# Minibinder variants against a Mycoplasmopsis synoviae PTS enzyme IIB component

The target is the putative PTS system glucose-specific enzyme IIB component from Mycoplasmopsis synoviae.

Target sequence: MLKIRLKKILLILFTLGFIYRKWDKALEKKENTVYQSAKLPFDFKELLLYLGGPENLKSLEKTTSRVLVFFEDKSLIDQNKLMSLKGINGIFFKSDSIALVLGEYTQVTYDKLLEQKHESK

Starting binder sequence: SALAEEVLDVMEGNINLIDEISKLISKDKMGLSEKEKKNTRKELDKIFKQVLSANMKMEEQDFDEEQLIKMLQYVMRIRARLMKIKNQ

Backbone model:
Amino acid sequence: MLKIRLKKILLILFTLGFIYRKWDKALEKKENTVYQSAKLPFDFKELLLYLGGPENLKSLEKTTSRVLVFFEDKSLIDQNKLMSLKGINGIFFKSDSIALVLGEYTQVTYDKLLEQKHESK
Amino acid sequence: SALAEEVLDVMEGNINLIDEISKLISKDKMGLSEKEKKNTRKELDKIFKQVLSANMKMEEQDFDEEQLIKMLQYVMRIRARLMKIKNQ
Repeated sequence: MLKIRLKKILLILFTLGFIYRKWDKALEKKENTVYQSAKLPFDFKELLLYLGGPENLKSLEKTTSRVLVFFEDKSLIDQNKLMSLKGINGIFFKSDSIALVLGEYTQVTYDKLLEQKHESK
Repeated sequence: SALAEEVLDVMEGNINLIDEISKLISKDKMGLSEKEKKNTRKELDKIFKQVLSANMKMEEQDFDEEQLIKMLQYVMRIRARLMKIKNQ
């Protein structure tokens, strides 16, 4: 009697935990309304070229929708070609940086640029 | 110049504020009807384009001090409008 009741209680708790985990994942997706693409919509080599190459990447930051590129030499940045890339919805200049408005492509672009900065020594 | 840097900082703050308001709308945290959400998103998109356009003009031209003061007033007026939208 007691062993059977404990088995049923444990099964119920395990089942509720599984259902709760599925619910929690569904709720988490709703709270995270910003979708991020795992794939680039443009040729990454072109992006890097228009930013002046990996040696022009002093540092990088990101927001949920933008990648901030702190450059070494502003004259190496081809803003017109940057604006021509699919998935760049705008650019914003500061004196020592350019922000690329990338929306859903923000994370993958940031990651690839960071890889290139490290590989360039 | 220090004044140009202040203008650029306010512009960036406006873009960040637009992002914040957009998130609040998407999370249904502003108590807006669907019509109000649509109208607010349309206004935010217009303001976003205005900020980017103003930034590009500063990049393409050498603004003197009087022009920078007028630009600062413009972007501060945008900030006030964004705060009004956020608090509606």

All structures and binding effects described here are computed rather than measured.

## Round 1: Ile15Glu/Glu59Ile

In the starting binder, Ile15 (helix 1) packs against target Arg66 and Phe92, while Glu59 (helix 2) forms a salt bridge with target Lys74 and touches Phe93. The variant shows a large predicted loss in affinity, so the start remains the running best.

No reliable complex emerges. Placing a charge against an aromatic ring and removing a salt bridge could both contribute.

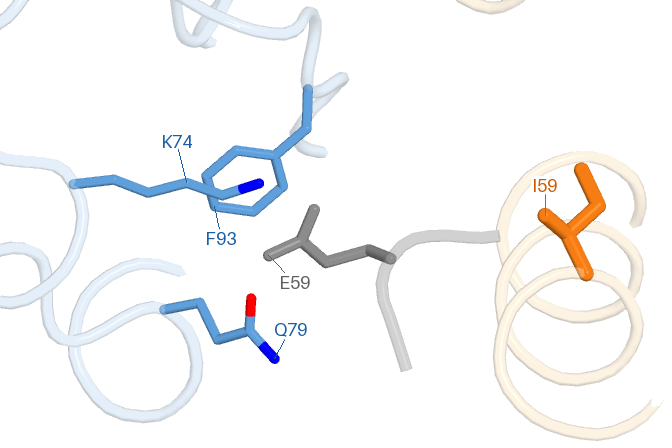
Glu59Ile overlaid on the earlier pose, with the old side chain gray, the new one orange, and target Lys74, Gln79 and Phe93 blue. Throughout, dashed lines are the polar contacts of just the one model drawn; a bond that most other predictions lack is treated as absent in the text.

## Round 2: Met11Trp/Glu59Val

Binder Met11, in helix 1, rests on target Phe92, and binder Glu59 pairs with target Lys74. Carrying Met11Trp/Glu59Val, the binder is expected to attach far less firmly, and the pair is dropped.

Its placement is uncertain. Tryptophan may be too bulky here, and valine cannot supply glutamate's charge.

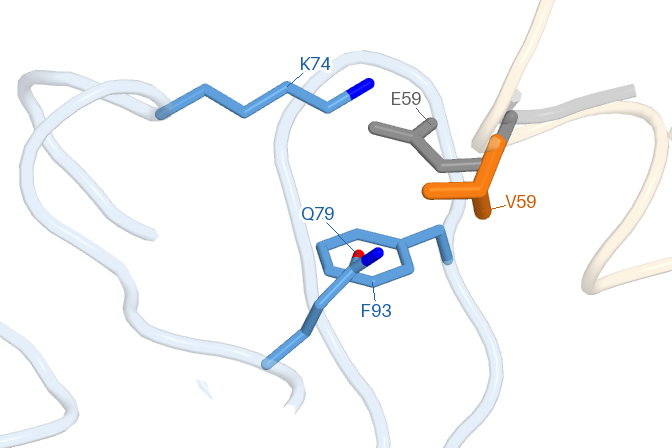
Glu59Val overlaid on the earlier pose, beside target Lys74, Gln79 and Phe93.

## Round 3: Met11Ser/Glu12Asp

Binder Met11 and Glu12 both lie against target Phe92, and Glu12 also packs and pairs with target Lys94. With both shortened, predicted binding worsens sharply, and neither mutation is kept.

The new contacts cannot be assigned. Serine probably gives up hydrophobic cover, while aspartate keeps the charge but may lack the reach.

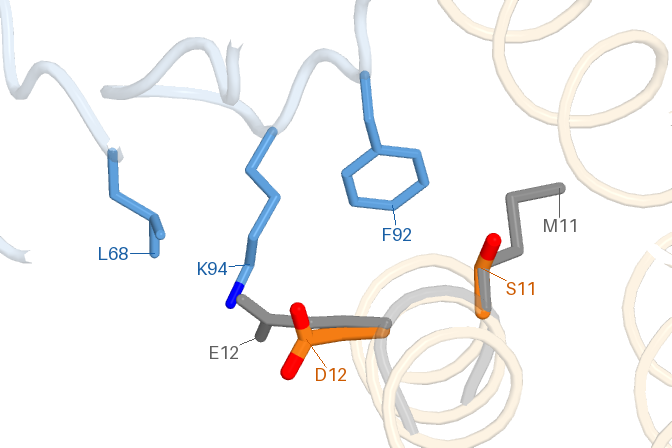
Met11Ser/Glu12Asp overlaid on the earlier pose, with target Leu68, Phe92 and Lys94.

## Round 4: Asp19Gln/Asn55Tyr

Binder Asp19 (helix 1) forms a salt bridge with target Arg66. Binder Asn55 (helix 2) touches target Phe92 and hydrogen-bonds to the Phe93 backbone. In the model, the pair seems to hurt binding badly and is discarded.

No dependable pose is found. Glutamine removes a charge, and tyrosine is probably too long to reproduce the backbone bond.

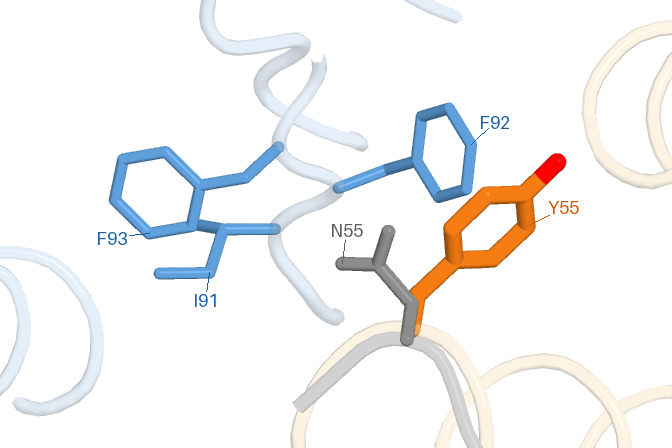
Asn55Tyr overlaid on the earlier pose, near target Ile91, Phe92 and Phe93.

## Round 5: Lys27Arg/Asn55Ile

Binder Lys27, in helix 1, has no lasting target contact, whereas Asn55 bonds to the target backbone. Introducing Lys27Arg/Asn55Ile greatly decreases predicted affinity, and the running best stands.

The complex is again unresolved. Isoleucine's side chain cannot hydrogen-bond, making it the likelier cause, though it is not tested alone.

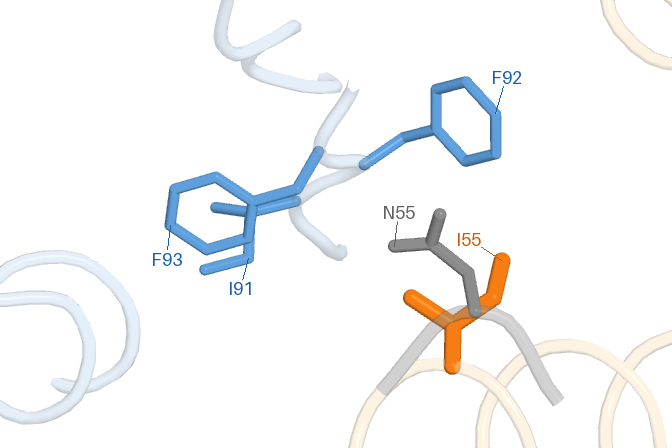
Asn55Ile overlaid on the earlier pose, near target Ile91, Phe92 and Phe93.

## Round 6: Glu12Arg/Leu52Ile

Binder Glu12 pairs with target Lys94, and binder Leu52 (helix 2) covers target Gly90 and Phe92. Assessed against the target, the variant gives a large computed loss in affinity and is set aside.

It has no trustworthy pose. Arginine may repel target Lys94, and isoleucine's branching near the backbone may spoil the fit.

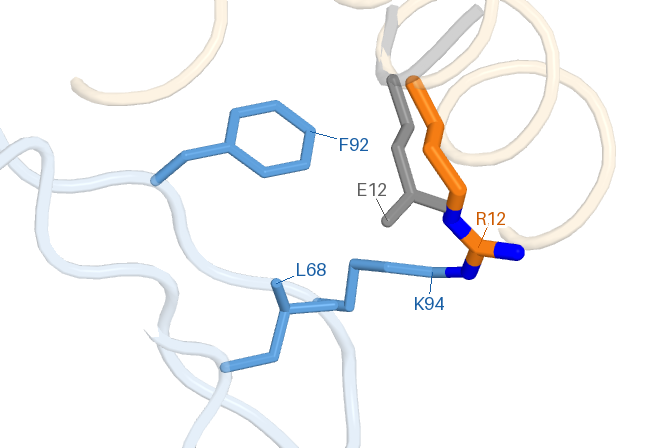
Glu12Arg overlaid on the earlier pose, with target Leu68, Phe92 and Lys94.

## Round 7: Glu6Phe/Phe48Gln

Binder Glu6 (helix 1) has no consistent partner, and Phe48 (helix 2) leans on target Val101. With Glu6Phe/Phe48Gln, the binder is predicted to attach far more firmly, and it becomes the running best.

Binder Phe6 settles against target Ile12, Leu13, Leu16 and Gly17, while binder Gln48 only grazes target Val101. The pose shifts: binder Arg79 and the Gly13 backbone engage target Tyr20, and binder Ile69 meets target Ile9. Covering a hydrophobic helical patch with an aromatic ring plausibly explains the gain, although the two mutations are not separated.

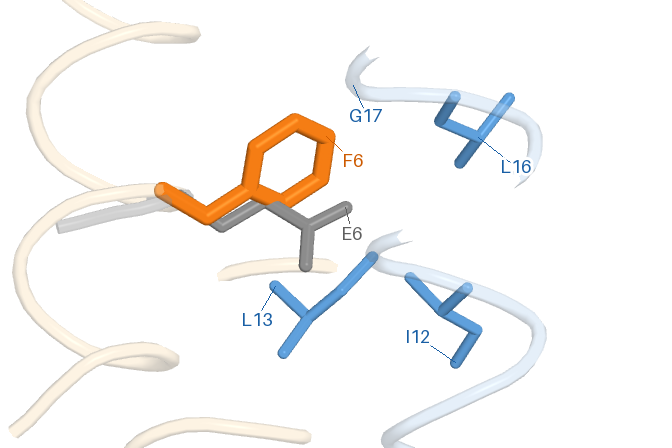
Glu6Phe with the old binder overlaid on the new pose, against target Ile12, Leu13, Leu16 and Gly17.

## Round 8: Asn16Tyr/Glu59Phe

Binder Asn16 (helix 1) hydrogen-bonds to target Asp24 and Arg66, and binder Glu59 pairs with target Lys74. With both made aromatic, modelled binding worsens greatly, so neither is retained.

Binder Tyr16 lies against target Lys25 and Arg66, and binder Phe59 against target Lys74 and Phe93. The binder shifts, its Met56 reaching target Gln79 and its Phe6 leaving much of the hydrophobic patch. The new packing apparently fails to replace the polar bonds.

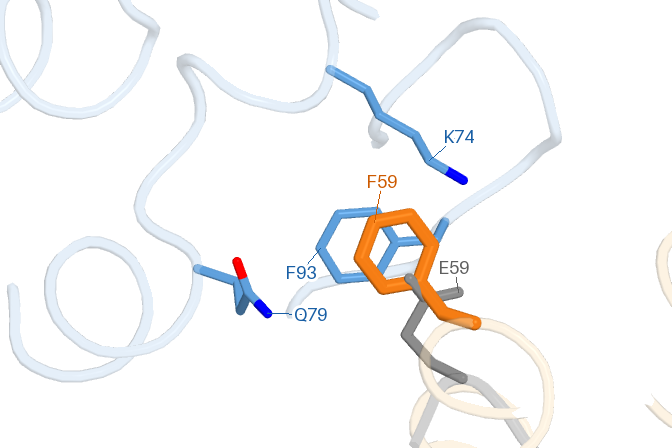
Glu59Phe beside target Lys74, Gln79 and Phe93.

## Round 9: Gly13Ala/Glu66Arg

Binder Gly13 (helix 1) bonds through its backbone to target Tyr20, and binder Glu66 (helix 3) brushes target Arg5. The pair seems about neutral for predicted binding and is not adopted.

Binder Ala13 only skims target Tyr20, binder Arg66 finds no stable partner, and binder Phe6 loses target Ile12. These contacts may contribute little.

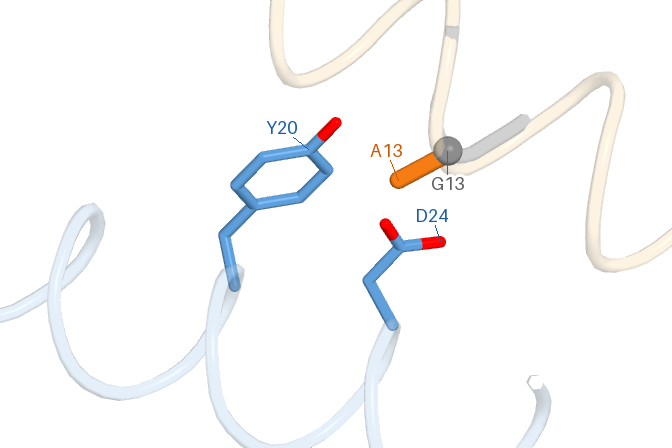
Gly13Ala near target Tyr20 and Asp24.

## Round 10: Glu12Arg/Arg79Lys

Binder Glu12 contacts target Phe92 and Lys94, and binder Arg79 (helix 3) lies along target Tyr20 and Trp23. Introducing Glu12Arg/Arg79Lys steeply decreases computed affinity, leaving the running best unchanged.

No convincing pose results. As in round 6, charge reversal beside target Lys94 is the natural suspect, though both rounds include a second mutation.

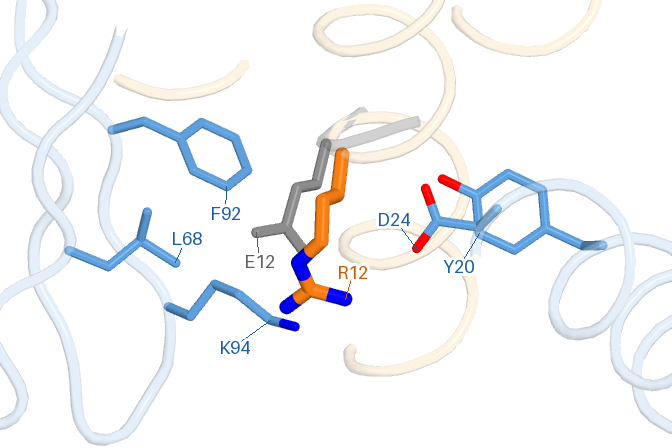
Glu12Arg overlaid on the earlier pose, with target Tyr20, Asp24, Leu68, Phe92 and Lys94.

## Round 11: Arg79His

Binder Arg79, resting on target Tyr20 and Trp23, now changes alone. Variant Arg79His shows essentially no change in predicted affinity and is not carried forward.

Binder His79 makes only glancing contact with target Phe18. The pose moves, and binder Phe6 loses target Ile12, Leu13 and Gly17. This suggests that neither the arginine's packing nor the exact seating of that ring is essential.

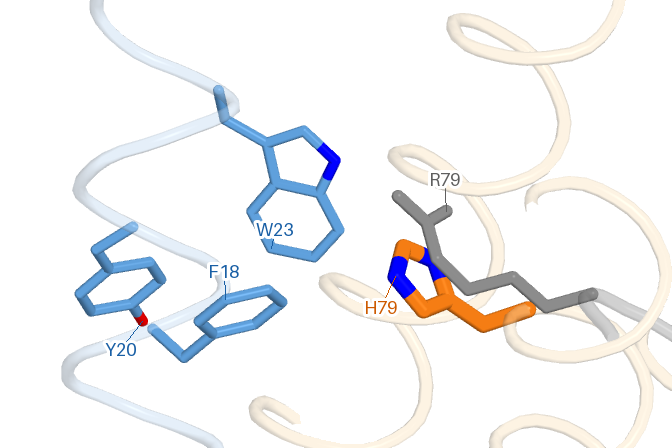
Arg79His with target Phe18, Tyr20 and Trp23.

## Round 12: Met11Phe

Binder Met11 sits against target Phe92. Carrying Met11Phe, the binder is expected to attach far less firmly, so methionine stays.

The new ring still touches target Phe92, so the contacts do not explain the loss. A need for a flexible, medium-sized hydrophobic side chain would fit this result and the earlier tryptophan and serine variants.

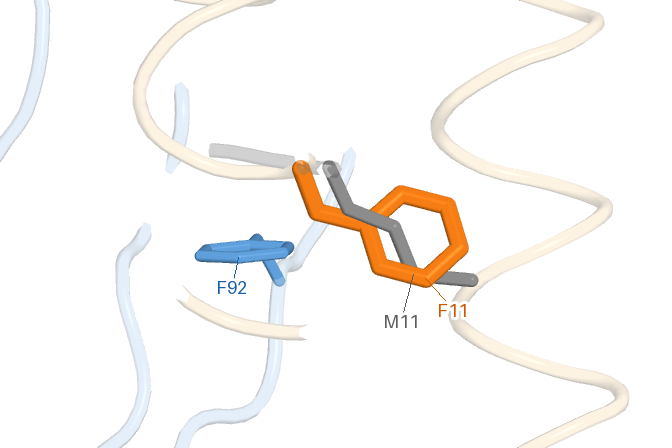
Met11Phe against target Phe92.

## Round 13: Glu59Gln/Gln73Glu

Binder Glu59 forms its salt bridge with target Lys74, while binder Gln73 (helix 3) has no regular target contact. With acid and amide exchanged, predicted binding worsens, and the pair is dropped.

Binder Gln59 keeps the packing against target Phe93 and hydrogen-bonds to Lys74. Binder Glu73 stays unengaged, and Glu12 gains packing against target Lys94. A neutral hydrogen bond is probably a weaker substitute for the salt bridge, consistent with the other uncharged replacements at position 59.

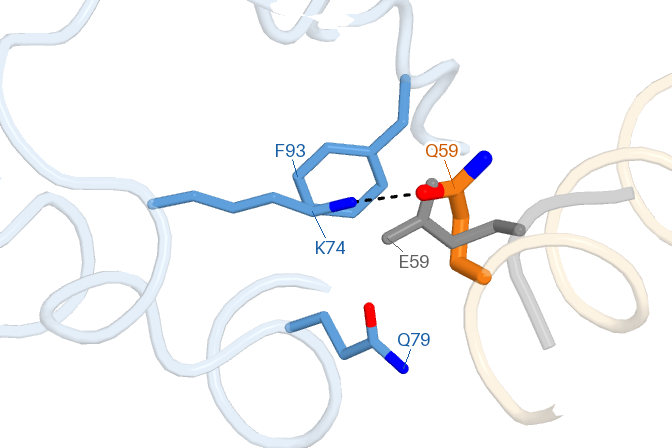
Glu59Gln beside target Lys74, Gln79 and Phe93.

## Round 14: Asp19Leu/Arg79Trp

Binder Asp19 bonds to target Ser65 and Arg66, and binder Arg79 touches target Tyr20 and Trp23. Asp19Leu/Arg79Trp seems to hurt modelled binding severely and is discarded.

The binder cannot be placed reliably. Leucine offers nothing to aspartate's polar partners, which may explain the loss, but tryptophan's bulk could also matter.

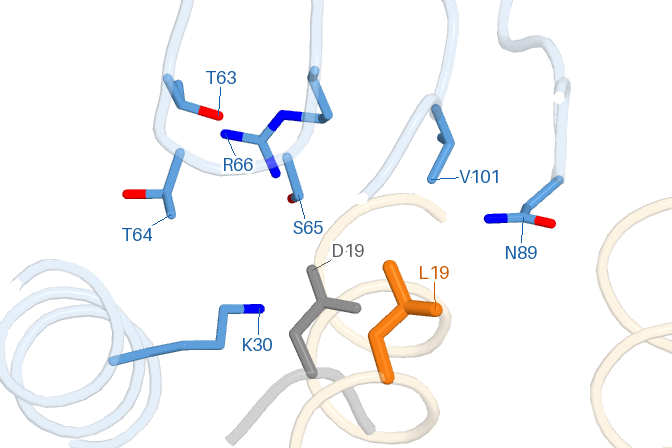
Asp19Leu with nearby target residues including Thr63, Ser65 and Arg66.

## Round 15: Glu20Gln/Lys23Arg

In binder helix 1, Glu20 packs against target Leu27 and Lys30, forming a salt bridge with the latter. Binder Lys23 grazes target Lys30, Glu31 and Thr64. Introducing Glu20Gln/Lys23Arg leaves predicted affinity about unchanged, and the running best stands.

Binder Gln20 retains only target Leu27, while binder Arg23 hydrogen-bonds to target Thr64 and the Leu27 backbone. Binder Gly13 loses its bond to target Tyr20. The gains and losses may cancel.

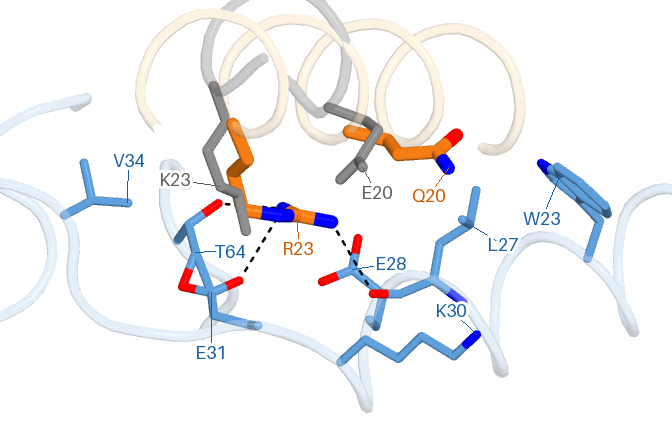
Glu20Gln/Lys23Arg among target residues including Leu27, Lys30, Glu31 and Thr64.

## Round 16: Glu5Arg/Phe6Gly

Binder Glu5 (helix 1) hydrogen-bonds to target Ser95, and binder Phe6 covers the hydrophobic patch around target Leu16. This variant shows a large computed loss in affinity and is not kept.

Neither new residue holds a target contact, and binder Asp9 loses its salt bridge to target Lys94. The result fits a useful role for the ring, though the charge reversal may share responsibility.

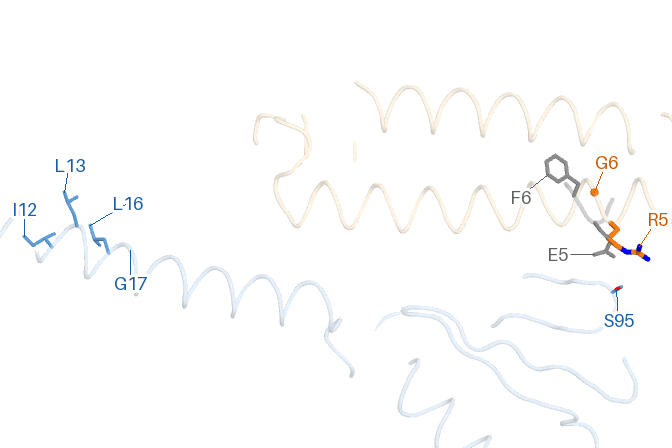
Glu5Arg/Phe6Gly with target Ile12, Leu13, Leu16, Gly17 and Ser95.

## Round 17: Val10Ala/Asn55His

Binder Val10 (helix 1) lightly contacts target Tyr20, and binder Asn55 engages target Phe92 and the Phe93 backbone. With Val10Ala/Asn55His, the binder is predicted to attach far less firmly, and both mutations are dropped.

No clear pose emerges. Histidine can hydrogen-bond, so asparagine's size and geometry may matter too, although an effect of the alanine cannot be excluded.

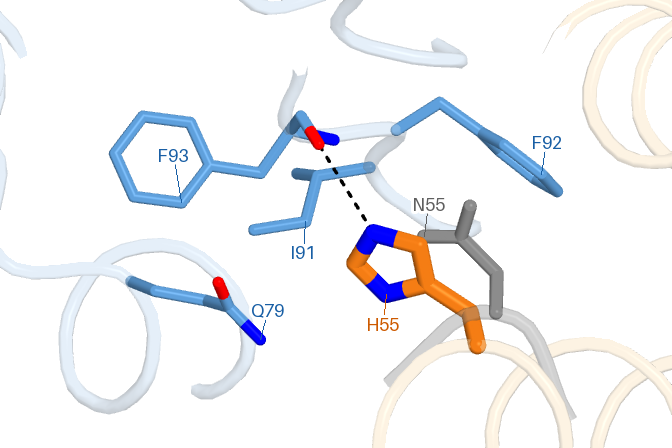
Asn55His near target Gln79, Ile91, Phe92 and Phe93.

## Round 18: Lys23Ile

Binder Lys23 has only marginal contact with target Lys30, Glu31 and Thr64. With Lys23Ile, predicted binding improves, and this variant becomes the running best.

Binder Ile23 packs against target Thr64, although binder Phe6 and Ile69 lose target Ile12 and Ile9, respectively. A compact hydrophobic side chain probably suits threonine's methyl group better than a mobile lysine does. Removing a positive charge near target Lys30 may also help.

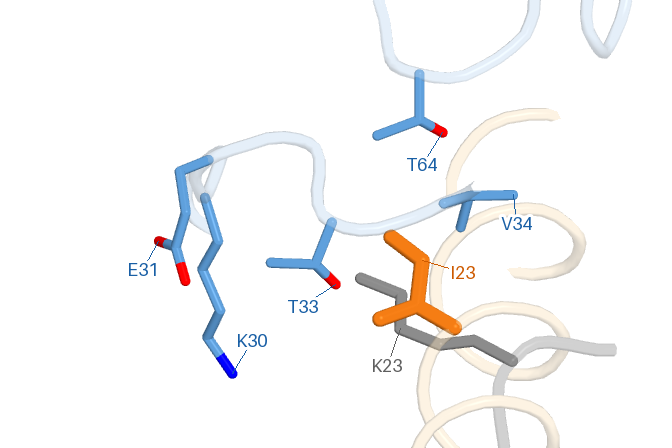
Lys23Ile with target Lys30, Glu31, Thr33, Val34 and Thr64.

## Round 19: Asp19Glu/Gln48Met

Binder Asp19 hydrogen-bonds to target Thr63 and Ser65 and pairs with Arg66, while binder Gln48 just reaches target Val101. Asp19Glu/Gln48Met seems to help predicted binding and becomes the running best.

Binder Glu19 preserves those polar bonds and adds packing against target Ser65, whereas binder Met48 has no persistent target contact. The longer acid may fit more snugly, but methionine could contribute indirectly, for example by stabilizing its helix.

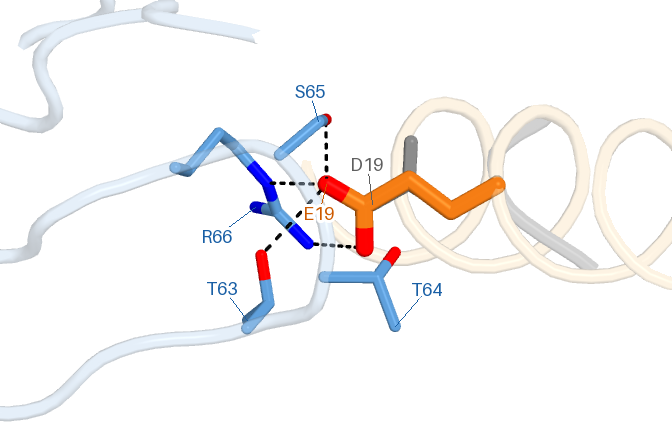
Asp19Glu beside target Thr63, Thr64, Ser65 and Arg66.

## The overall best design

The round 19 design ranks best, with far better predicted binding than the start. Relative to that sequence, it carries Glu6Phe/Asp19Glu/Lys23Ile/Phe48Met.

Final binder sequence: SALAEFVLDVMEGNINLIEEISILISKDKMGLSEKEKKNTRKELDKIMKQVLSANMKMEEQDFDEEQLIKMLQYVMRIRARLMKIKNQ

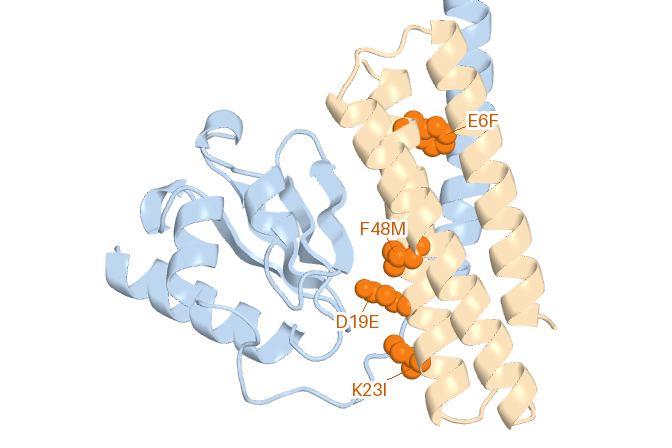
The final complex, with the target pale blue, the binder pale orange and side chains that differ from the start as orange spheres.

## What the target wants from a binder

The predictions favor close packing around target Phe92, supplied by binder Met11, Ile15 and Leu52, with a small amide at binder position 55 bonding to the target Phe93 backbone. The evidence is most direct for Met11, since the others change only in paired mutations.

Around this core, they favor acids facing the target's basic residues: binder Asp9 and Glu12 opposite target Lys94, binder Glu19 opposite target Arg66, and binder Glu59 opposite target Lys74. Hydrophobic side chains toward either end of binder helix 1 also appear useful, with Phe6 on the patch around target Leu16 and binder Ile23 against target Thr64. Binder positions 13, 20, 48, 66 and 79 tolerate at least some change.

The modelled results argue against neutralizing or reversing the acids at binder positions 12, 19 and 59, placing aromatic or very small residues at 11, replacing Asn55, or stripping the side chain from position 6.